# Designing a minibinder against SecA

The target was a sequence from Actinomycetes preprotein translocase SecA, possibly a single domain of the protein. The site comprised a strand near its amino terminus, a neighbouring helix, and nearby strands and loops.

Target sequence: MRDPEKNHLRWVMDHPEEKLLDALARLHAAGTSSLGEGTRLVGSFRAHGLVVPVWDLPSGMGADDVAKPAAAFAERLATALATDAPLTPEERRARGGLTNRQVTLS

Starting binder, 63 residues: PEIEFVKTVDYKNYKVIVLRLSLPDGSSRSILGLVMSNDDDDEISDEEIALILALIFEAEEED

A model of the two together, with the target as the first chain:
């Protein structure tokens, strides 16, 4: 086609908002929030009470390239969701960064 | 956990990629990947999220 497409992954899943934000914050603070080389967790937005994390994907990366890293991430996420400890200061800072998305401009 | 491609659905100027996530304990859930087609300005409304969730439920019926 005429222009290369820029891909974003928006991952919709039915986890409670507060638990999901905490788990994402733990993974981000630990440096394990990526879905592979060249990807970056850039934030999240809210829709209908769901939190939808968003990754930037490099040009040319498609669903086949994301499948294995996403499965590994889902396993890490499940472990983080099971964690009951309070967030550390580093994790709380990461959580604040995840909610800086400007979905709420109204 | 394993991710399985289910199908691609066209929705407006997006391609909606429906994936199935299978967990090691035998449970499974559908997940959704959105691929932006031609724009780098991509905001999804609440109504669009509801429609995408309905597409996920339809994809589960195909398996």
């Amino acid at each position: 086609m005429r222009d290369p497409e820029k891909n974003h992954l928006r991952w919709v899943m039915d986890h409670p908002e507060e638990k999901l934000l905490d788990a994402l914050a733990r993974l981000h603070a630990a440096g394990t929030s990526s879905l592979g080389e060249g990807t970056r967790l850039v934030g999240s937005f809210r829709a209908h009470g769901l939190v939808v994390p968003v990754w930037d994907l490099p040009s040319g990366m498609g669903a086949d390239d994301v499948a294995k890293p996403a499965a590994a991430f889902a396993e890490r996420l499940a472990t983080a969701l099971a964690t009951d400890a309070p967030l550390t200061p580093e994790e709380r800072r990461a959580r604040g960064g995840l909610t800086n998305r400007q979905v709420t401009l109204s | 956990p394993e991710i399985e491609f289910v199908k691609t659905v066209d929705y407006k100027n997006y391609k909606v990629i429906v994936l199935r996530l299978s967990l090691p304990d035998g449970s499974s859930r559908s997940i959704l990947g959105l691929v932006m087609s031609n724009d780098d300005d991509d905001e999804i409304s609440d109504e669009e999220i509801a429609l995408i969730l309905a597409l996920i439920f339809e994809a589960e019926e195909e398996d």

All structures and binding outcomes described here came from computation, and none was measured. At each step, a script made one or two swaps in the incumbent, the best design up to that point.

## The binder's helix and third strand

Step 1 swapped F to R at position 57, and the predicted effect was positive. The starting design could not be placed reliably on the target, whereas the variant had a pose in which R57, on the binder's helix, formed a salt bridge with target D14. A charge pair that phenylalanine could not offer plausibly helped locate the helix. This design became the incumbent.

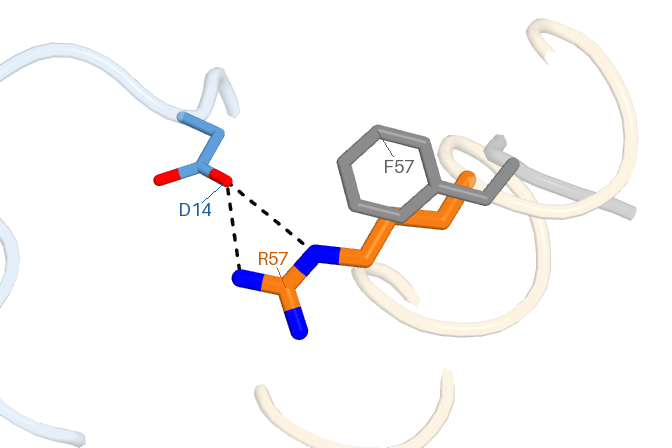
F to R at position 57 beside target D14, with the old binder laid onto the new pose; the old side chain is gray, the new one orange and target residues blue. In every panel, a dashed line is a polar contact in that particular model; the description keeps to bonds found in a majority of the models.

Step 2 combined P to S at position 1 with M to P at position 36, for a large predicted loss. Binder P1 had rested on target E75, while M36, in the third strand, had reached target N7, L9, L57, G62 and A63. The variant had no dependable pose. Proline lacks both methionine's reach and a backbone NH, so it may have suited the strand poorly, although this step did not separate the swaps.

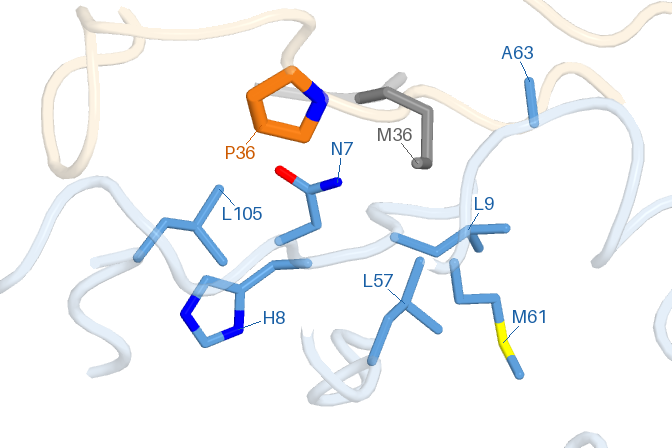
M to P at position 36, with target N7, L9, L57 and A63 among the residues shown.

Step 3, S to L at position 37 with I to Y at position 49, was inferior by the score. Binder S37 had made a backbone hydrogen bond with target H8; leucine instead lay against target N7. On the helix, tyrosine kept isoleucine's contacts with target V12 and H48 and added L50, but binder L53 lost touch with target V12 and L50. Either poorer strand pairing or crowding by the ring could have been responsible.

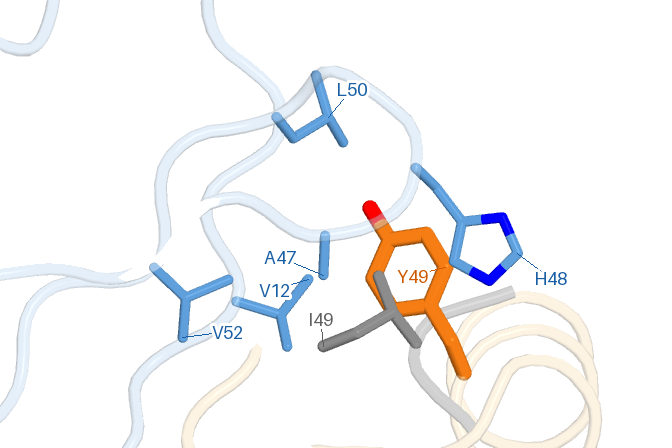
I to Y at position 49, near target V12, H48 and L50.

In step 4, I to N at position 49 made the modelled interaction much weaker. Isoleucine had packed against target V12 and H48, and with asparagine the binder's placement became uncertain. A polar amide was probably a poor substitute for hydrocarbon against this patch.

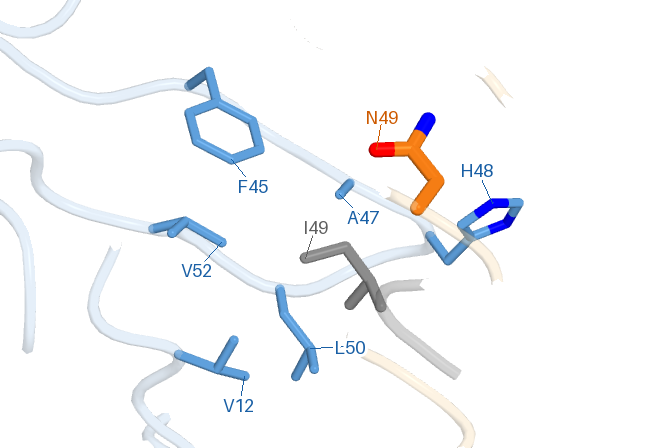
I to N at position 49, with target V12, F45, H48 and L50.

Step 5 brought L to Y at position 34 and E to W at position 43, a pair predicted to be deleterious. Binder L34 had sat against target L9 and W11, while the loop residue E43 had only grazed target R10, F45 and R101. No reliable pose remained. Tyrosine may have been too bulky for leucine's place on the strand, but the tryptophan could also have contributed.

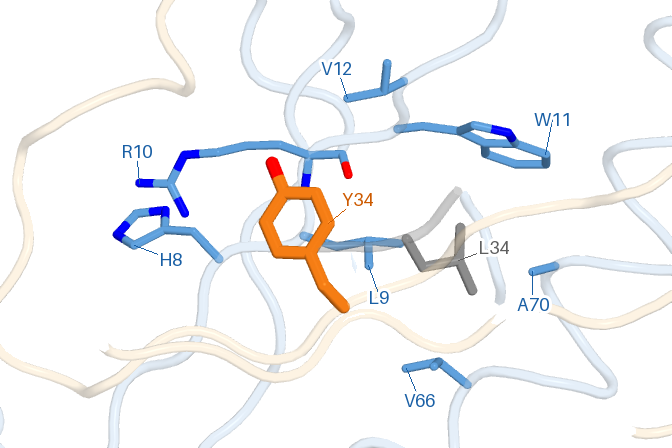
L to Y at position 34 near target L9 and W11, with the variant laid onto the earlier pose.

Step 6, L to H at position 32, was predicted to be neutral, and the incumbent stayed. This strand leucine had touched target W11 and A70. Histidine kept the W11 contact and added a hydrogen bond to it, but no longer met A70. Binder L19 also parted from target A67, and binder M36 from target N7. The new bond may have roughly offset the lost packing.

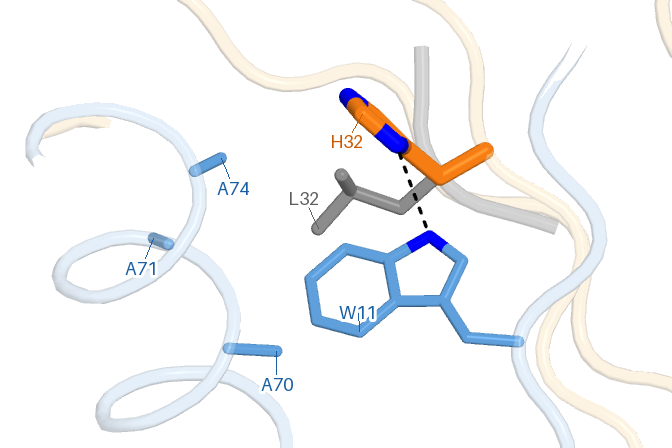
L to H at position 32, beside target W11, A70, A71 and A74.

## Around the binder's acidic loop

Step 7 swapped E to K at position 43, with essentially no predicted change, and was not retained. Glutamate had skimmed target R10, F45 and R101; lysine skimmed only R101, and binder I56 lost contact with target V12. Tolerance of a charge reversal suggested that this loop side chain contributed little.

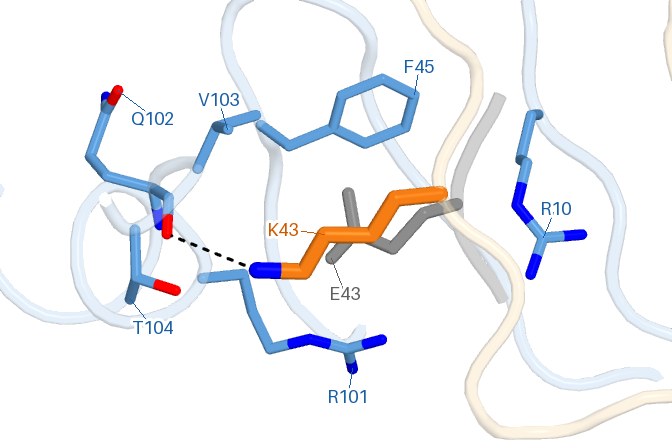
E to K at position 43, with target R10, F45 and R101.

Step 8 paired P to R at position 1 with L to A at position 34, and the predicted effect was negative. The incumbent had set P1 against target E75 and L34 against target L9 and W11, but the variant could not be positioned with confidence. Alanine may have left a hydrophobic gap. Both replacements of L34 were consistent with a preference for leucine's size, though neither was tested alone.

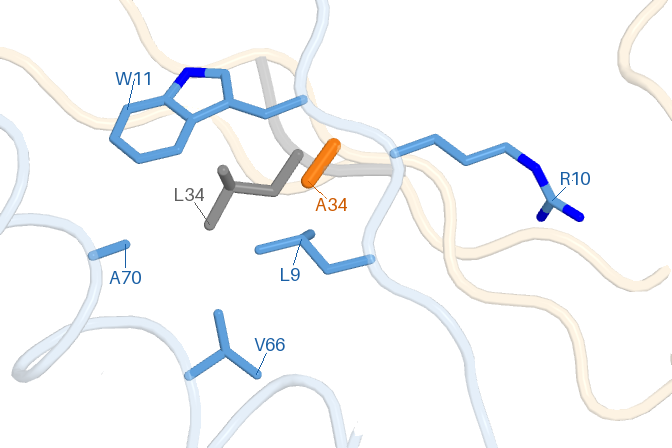
L to A at position 34, with target L9, W11, V66 and A70.

With S to P at position 37, step 9 gave a predicted loss. Serine's backbone hydrogen bond to target H8 gave way to glancing contacts with target K6, N7 and H8. The pose shifted, moving binder I3 along the target helix from A67 and K68 to A74 and E75. Proline cannot donate a backbone hydrogen bond, which likely disturbed the pairing of the two strands.

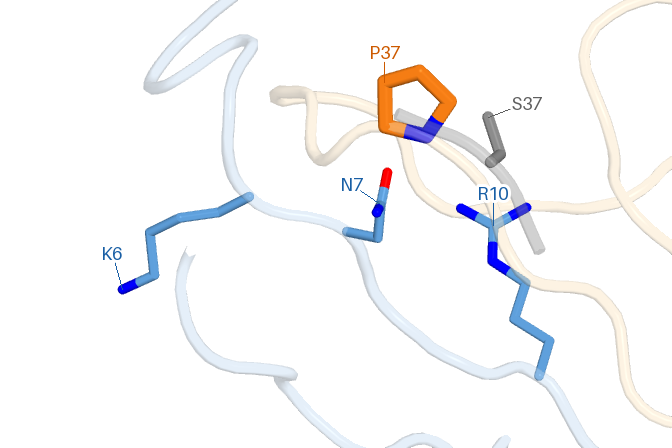
S to P at position 37, near target K6, N7 and R10.

Step 10, I to D at position 49, came out about level by the score and was not kept. The binder adopted a different pose: where isoleucine had met target V12 and H48, aspartate formed a salt bridge with target R10 and lay against F45. That charge pair, unavailable to asparagine, may have compensated for leaving the original patch. Similar outcomes could therefore conceal different interfaces.

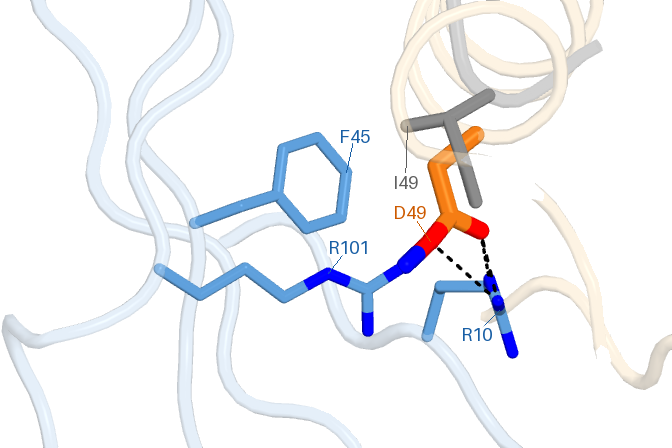
I to D at position 49 with target R10, F45 and R101, the old binder laid onto the new pose.

In step 11, D to P at position 39 strengthened the modelled interaction. Aspartate had lacked a consistent partner, whereas proline nestled against target K6, N7 and H8. Binder M36 gained target V66, and binder N38 met target R2 and hydrogen-bonded to the backbone of target D3. Hydrogen bonds from binder D42 to target R10 and binder D46 to the backbone of target H48 were lost. In this loop, the proline ring plausibly supplied packing surface and rigidity without interrupting the strand. The new incumbent carried P39 and R57.

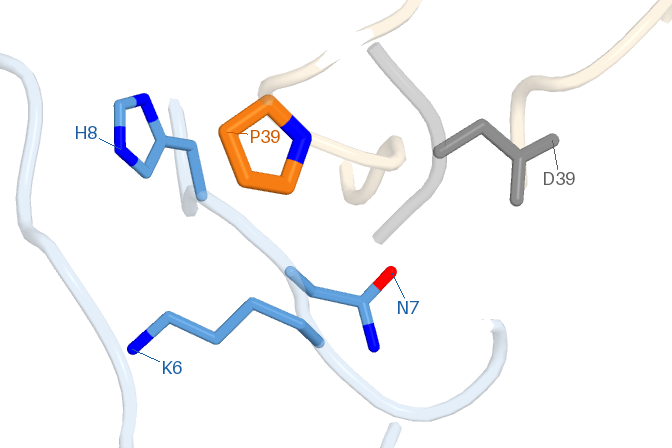
D to P at position 39 beside target K6, N7 and H8, the old binder laid onto the new pose.

## The helix face and the rim of the interface

Step 12 joined D to F at position 46 with L to V at position 53 and was predicted to be strongly deleterious. On the binder's helix, D46 had touched target H48 and hydrogen-bonded to it through its own backbone, while L53 had covered target V12 and L50. The variant lacked a trustworthy pose. Phenylalanine may have crowded the target loop, or the shorter valine, which also favors helices less, may have loosened the packing.

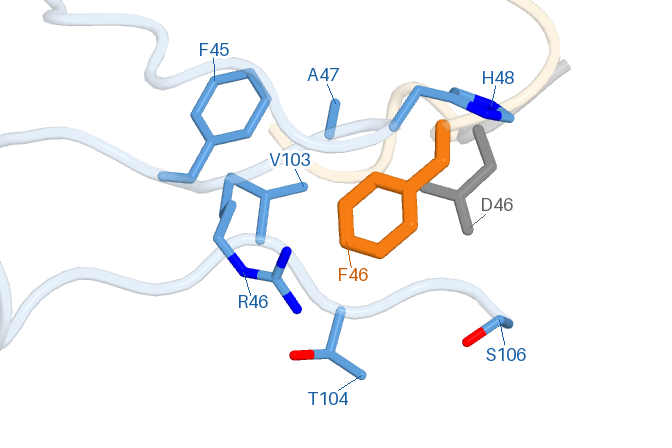
D to F at position 46, near target F45, R46, A47 and H48.

Step 13 introduced P to S at position 1 and R to S at position 29, producing a predicted gain. Binder S1 only brushed target E75, where proline had packed, and position 29 had no lasting target contact before or after. Elsewhere, binder D46 gained contact with target A47 and a hydrogen bond to the backbone of H48, while binder I49 traded target F45 for V12. The contacts at the swapped positions did not explain the gain, and neither swap could be credited alone. Both passed into the incumbent.

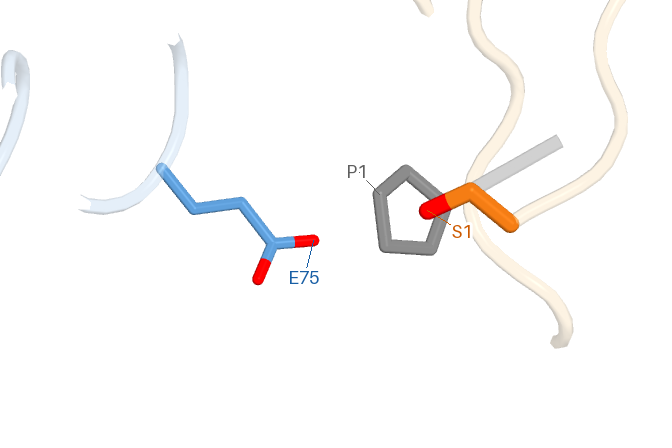
P to S at position 1, beside target E75.

## The third strand and its flanking loops

Step 14 made the single swap M to P at position 36, and the modelled interaction got weaker. Methionine had spanned target N7, L9, G62, A63 and V66; proline had only a backbone hydrogen bond to target N7 and contact with H8. The binder shifted, its I3 and L19 leaving target A67. The long side chain thus appeared to anchor the binder between the target's strand and helix, which also fitted step 2.

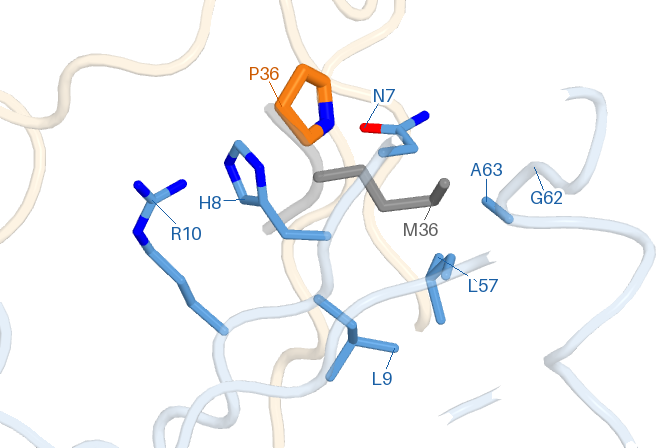
M to P at position 36, with target N7, H8, L9, G62 and A63.

Step 15, S to R at position 27, proved inferior by the score. Neither side chain in this binder loop engaged the target steadily, yet binder D46 lost target A47 and binder I49 lost target V12. Any effect seemed indirect, and the local contacts offered no cause.

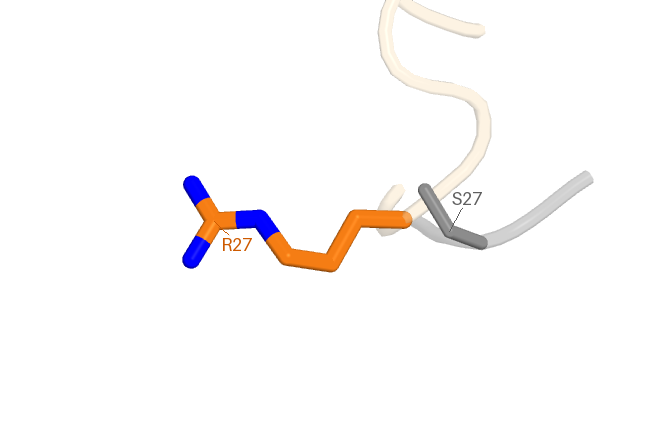
S to R at position 27, the old binder laid onto the new pose, with no target residue near enough to draw.

Step 16 combined S to R at position 27 with G to V at position 33, and the predicted effect was negative. Binder R27 again found no regular partner. Valine preserved glycine's backbone hydrogen bond with target V12 and added packing there, but binder I49 and I56 lost V12, and binder M36 lost target V66. Valine may have displaced the helix, although the position 27 swap had been unfavorable alone, leaving valine's own effect unresolved.

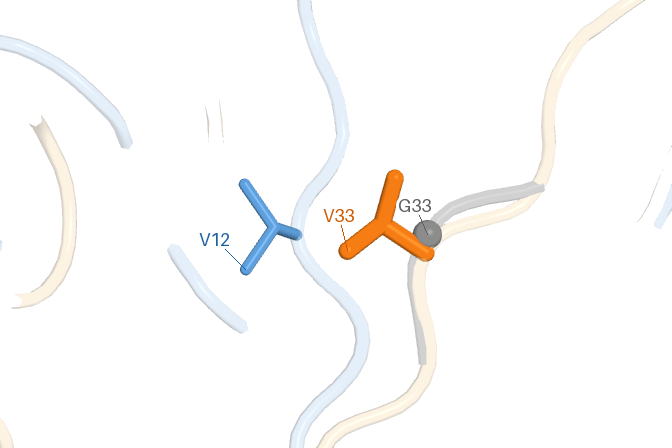
G to V at position 33, beside target V12.

For step 17, S to K at position 37 brought a large predicted loss. Serine had paired with the backbone of target H8 and hydrogen-bonded to target R10; with lysine, no convincing pose emerged. A long, positive side chain may have been both cramped and repelled beside that arginine.

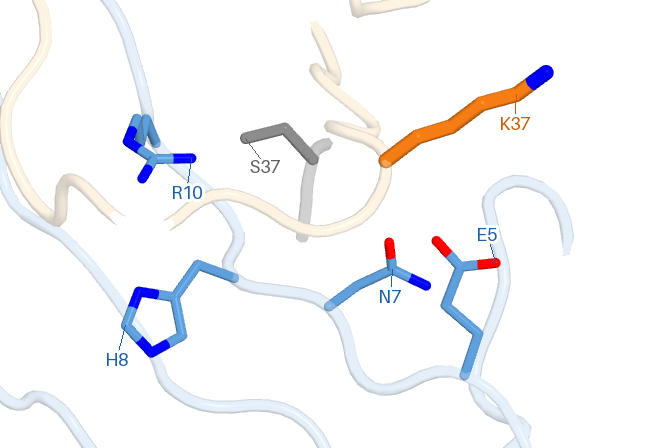
S to K at position 37 near target E5, N7, H8 and R10, with the variant laid onto the earlier pose.

Step 18, S to T at position 37 with I to L at position 44, was predicted to be beneficial. Threonine retained serine's hydrogen bonds to target H8 and R10 and added packing against R10. Leucine, like isoleucine, lay on target R10 and F45. In the same loop, the backbones of binder D41 and D42 gained hydrogen bonds to target R10, and binder E43 settled on target F45, although the helix gave up some contacts with target V12, A47 and H48. Threonine's extra methyl group or a better seated loop could have accounted for the gain. Both swaps were kept.

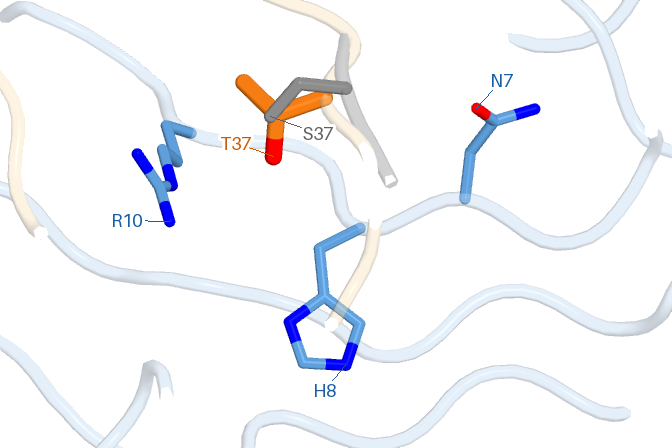
S to T at position 37, with target N7, H8 and R10.

## The interface as a whole

The incumbent after step 18 was the best design overall, far superior to the start by the score and with a confidently predicted interface. It carried S1, S29, T37, P39, L44 and R57.

Final sequence: SEIEFVKTVDYKNYKVIVLRLSLPDGSSSSILGLVMTNPDDDELSDEEIALILALIREAEEED

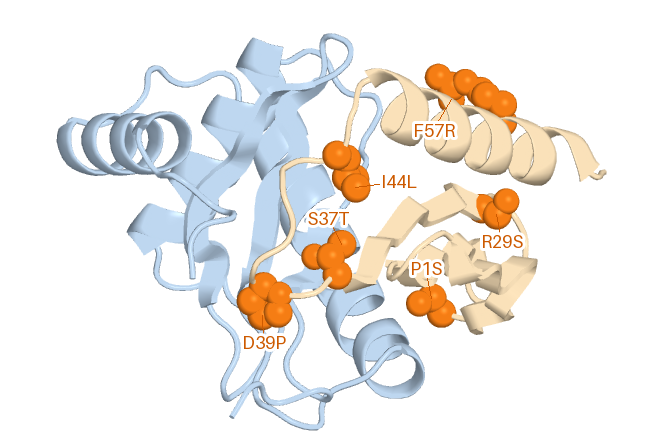
The whole final complex, with the target pale blue, the binder pale orange and side chains that differ from the start as orange spheres.

The predictions favored a binder strand paired with the target's, through backbone bonds from binder G33, V35 and T37 to target V12, R10 and H8, respectively. Hydrophobic side chains accompanied it: binder L32 and L34 against target W11, and the long M36 reaching target L9, L57 and V66. Nonpolar binder residues I3, F5, I17, L19 and L21 covered the target helix. Position 37 did best with a small hydroxyl-bearing side chain, followed in the loop by proline at 39 and an aliphatic residue at 44 against target R10 and F45.

On the binder's helix, the favored arrangement placed D46 at target H48, aliphatic I49 and L53 over target V12, and a positive side chain at 57 opposite target D14. The predictions argued against proline at binder strand positions 36 and 37, lysine at 37, asparagine at 49 and arginine at 27. Resizing binder L34, enlarging D46 or I49, and shortening L53 also looked unfavorable, though that evidence came only from paired swaps.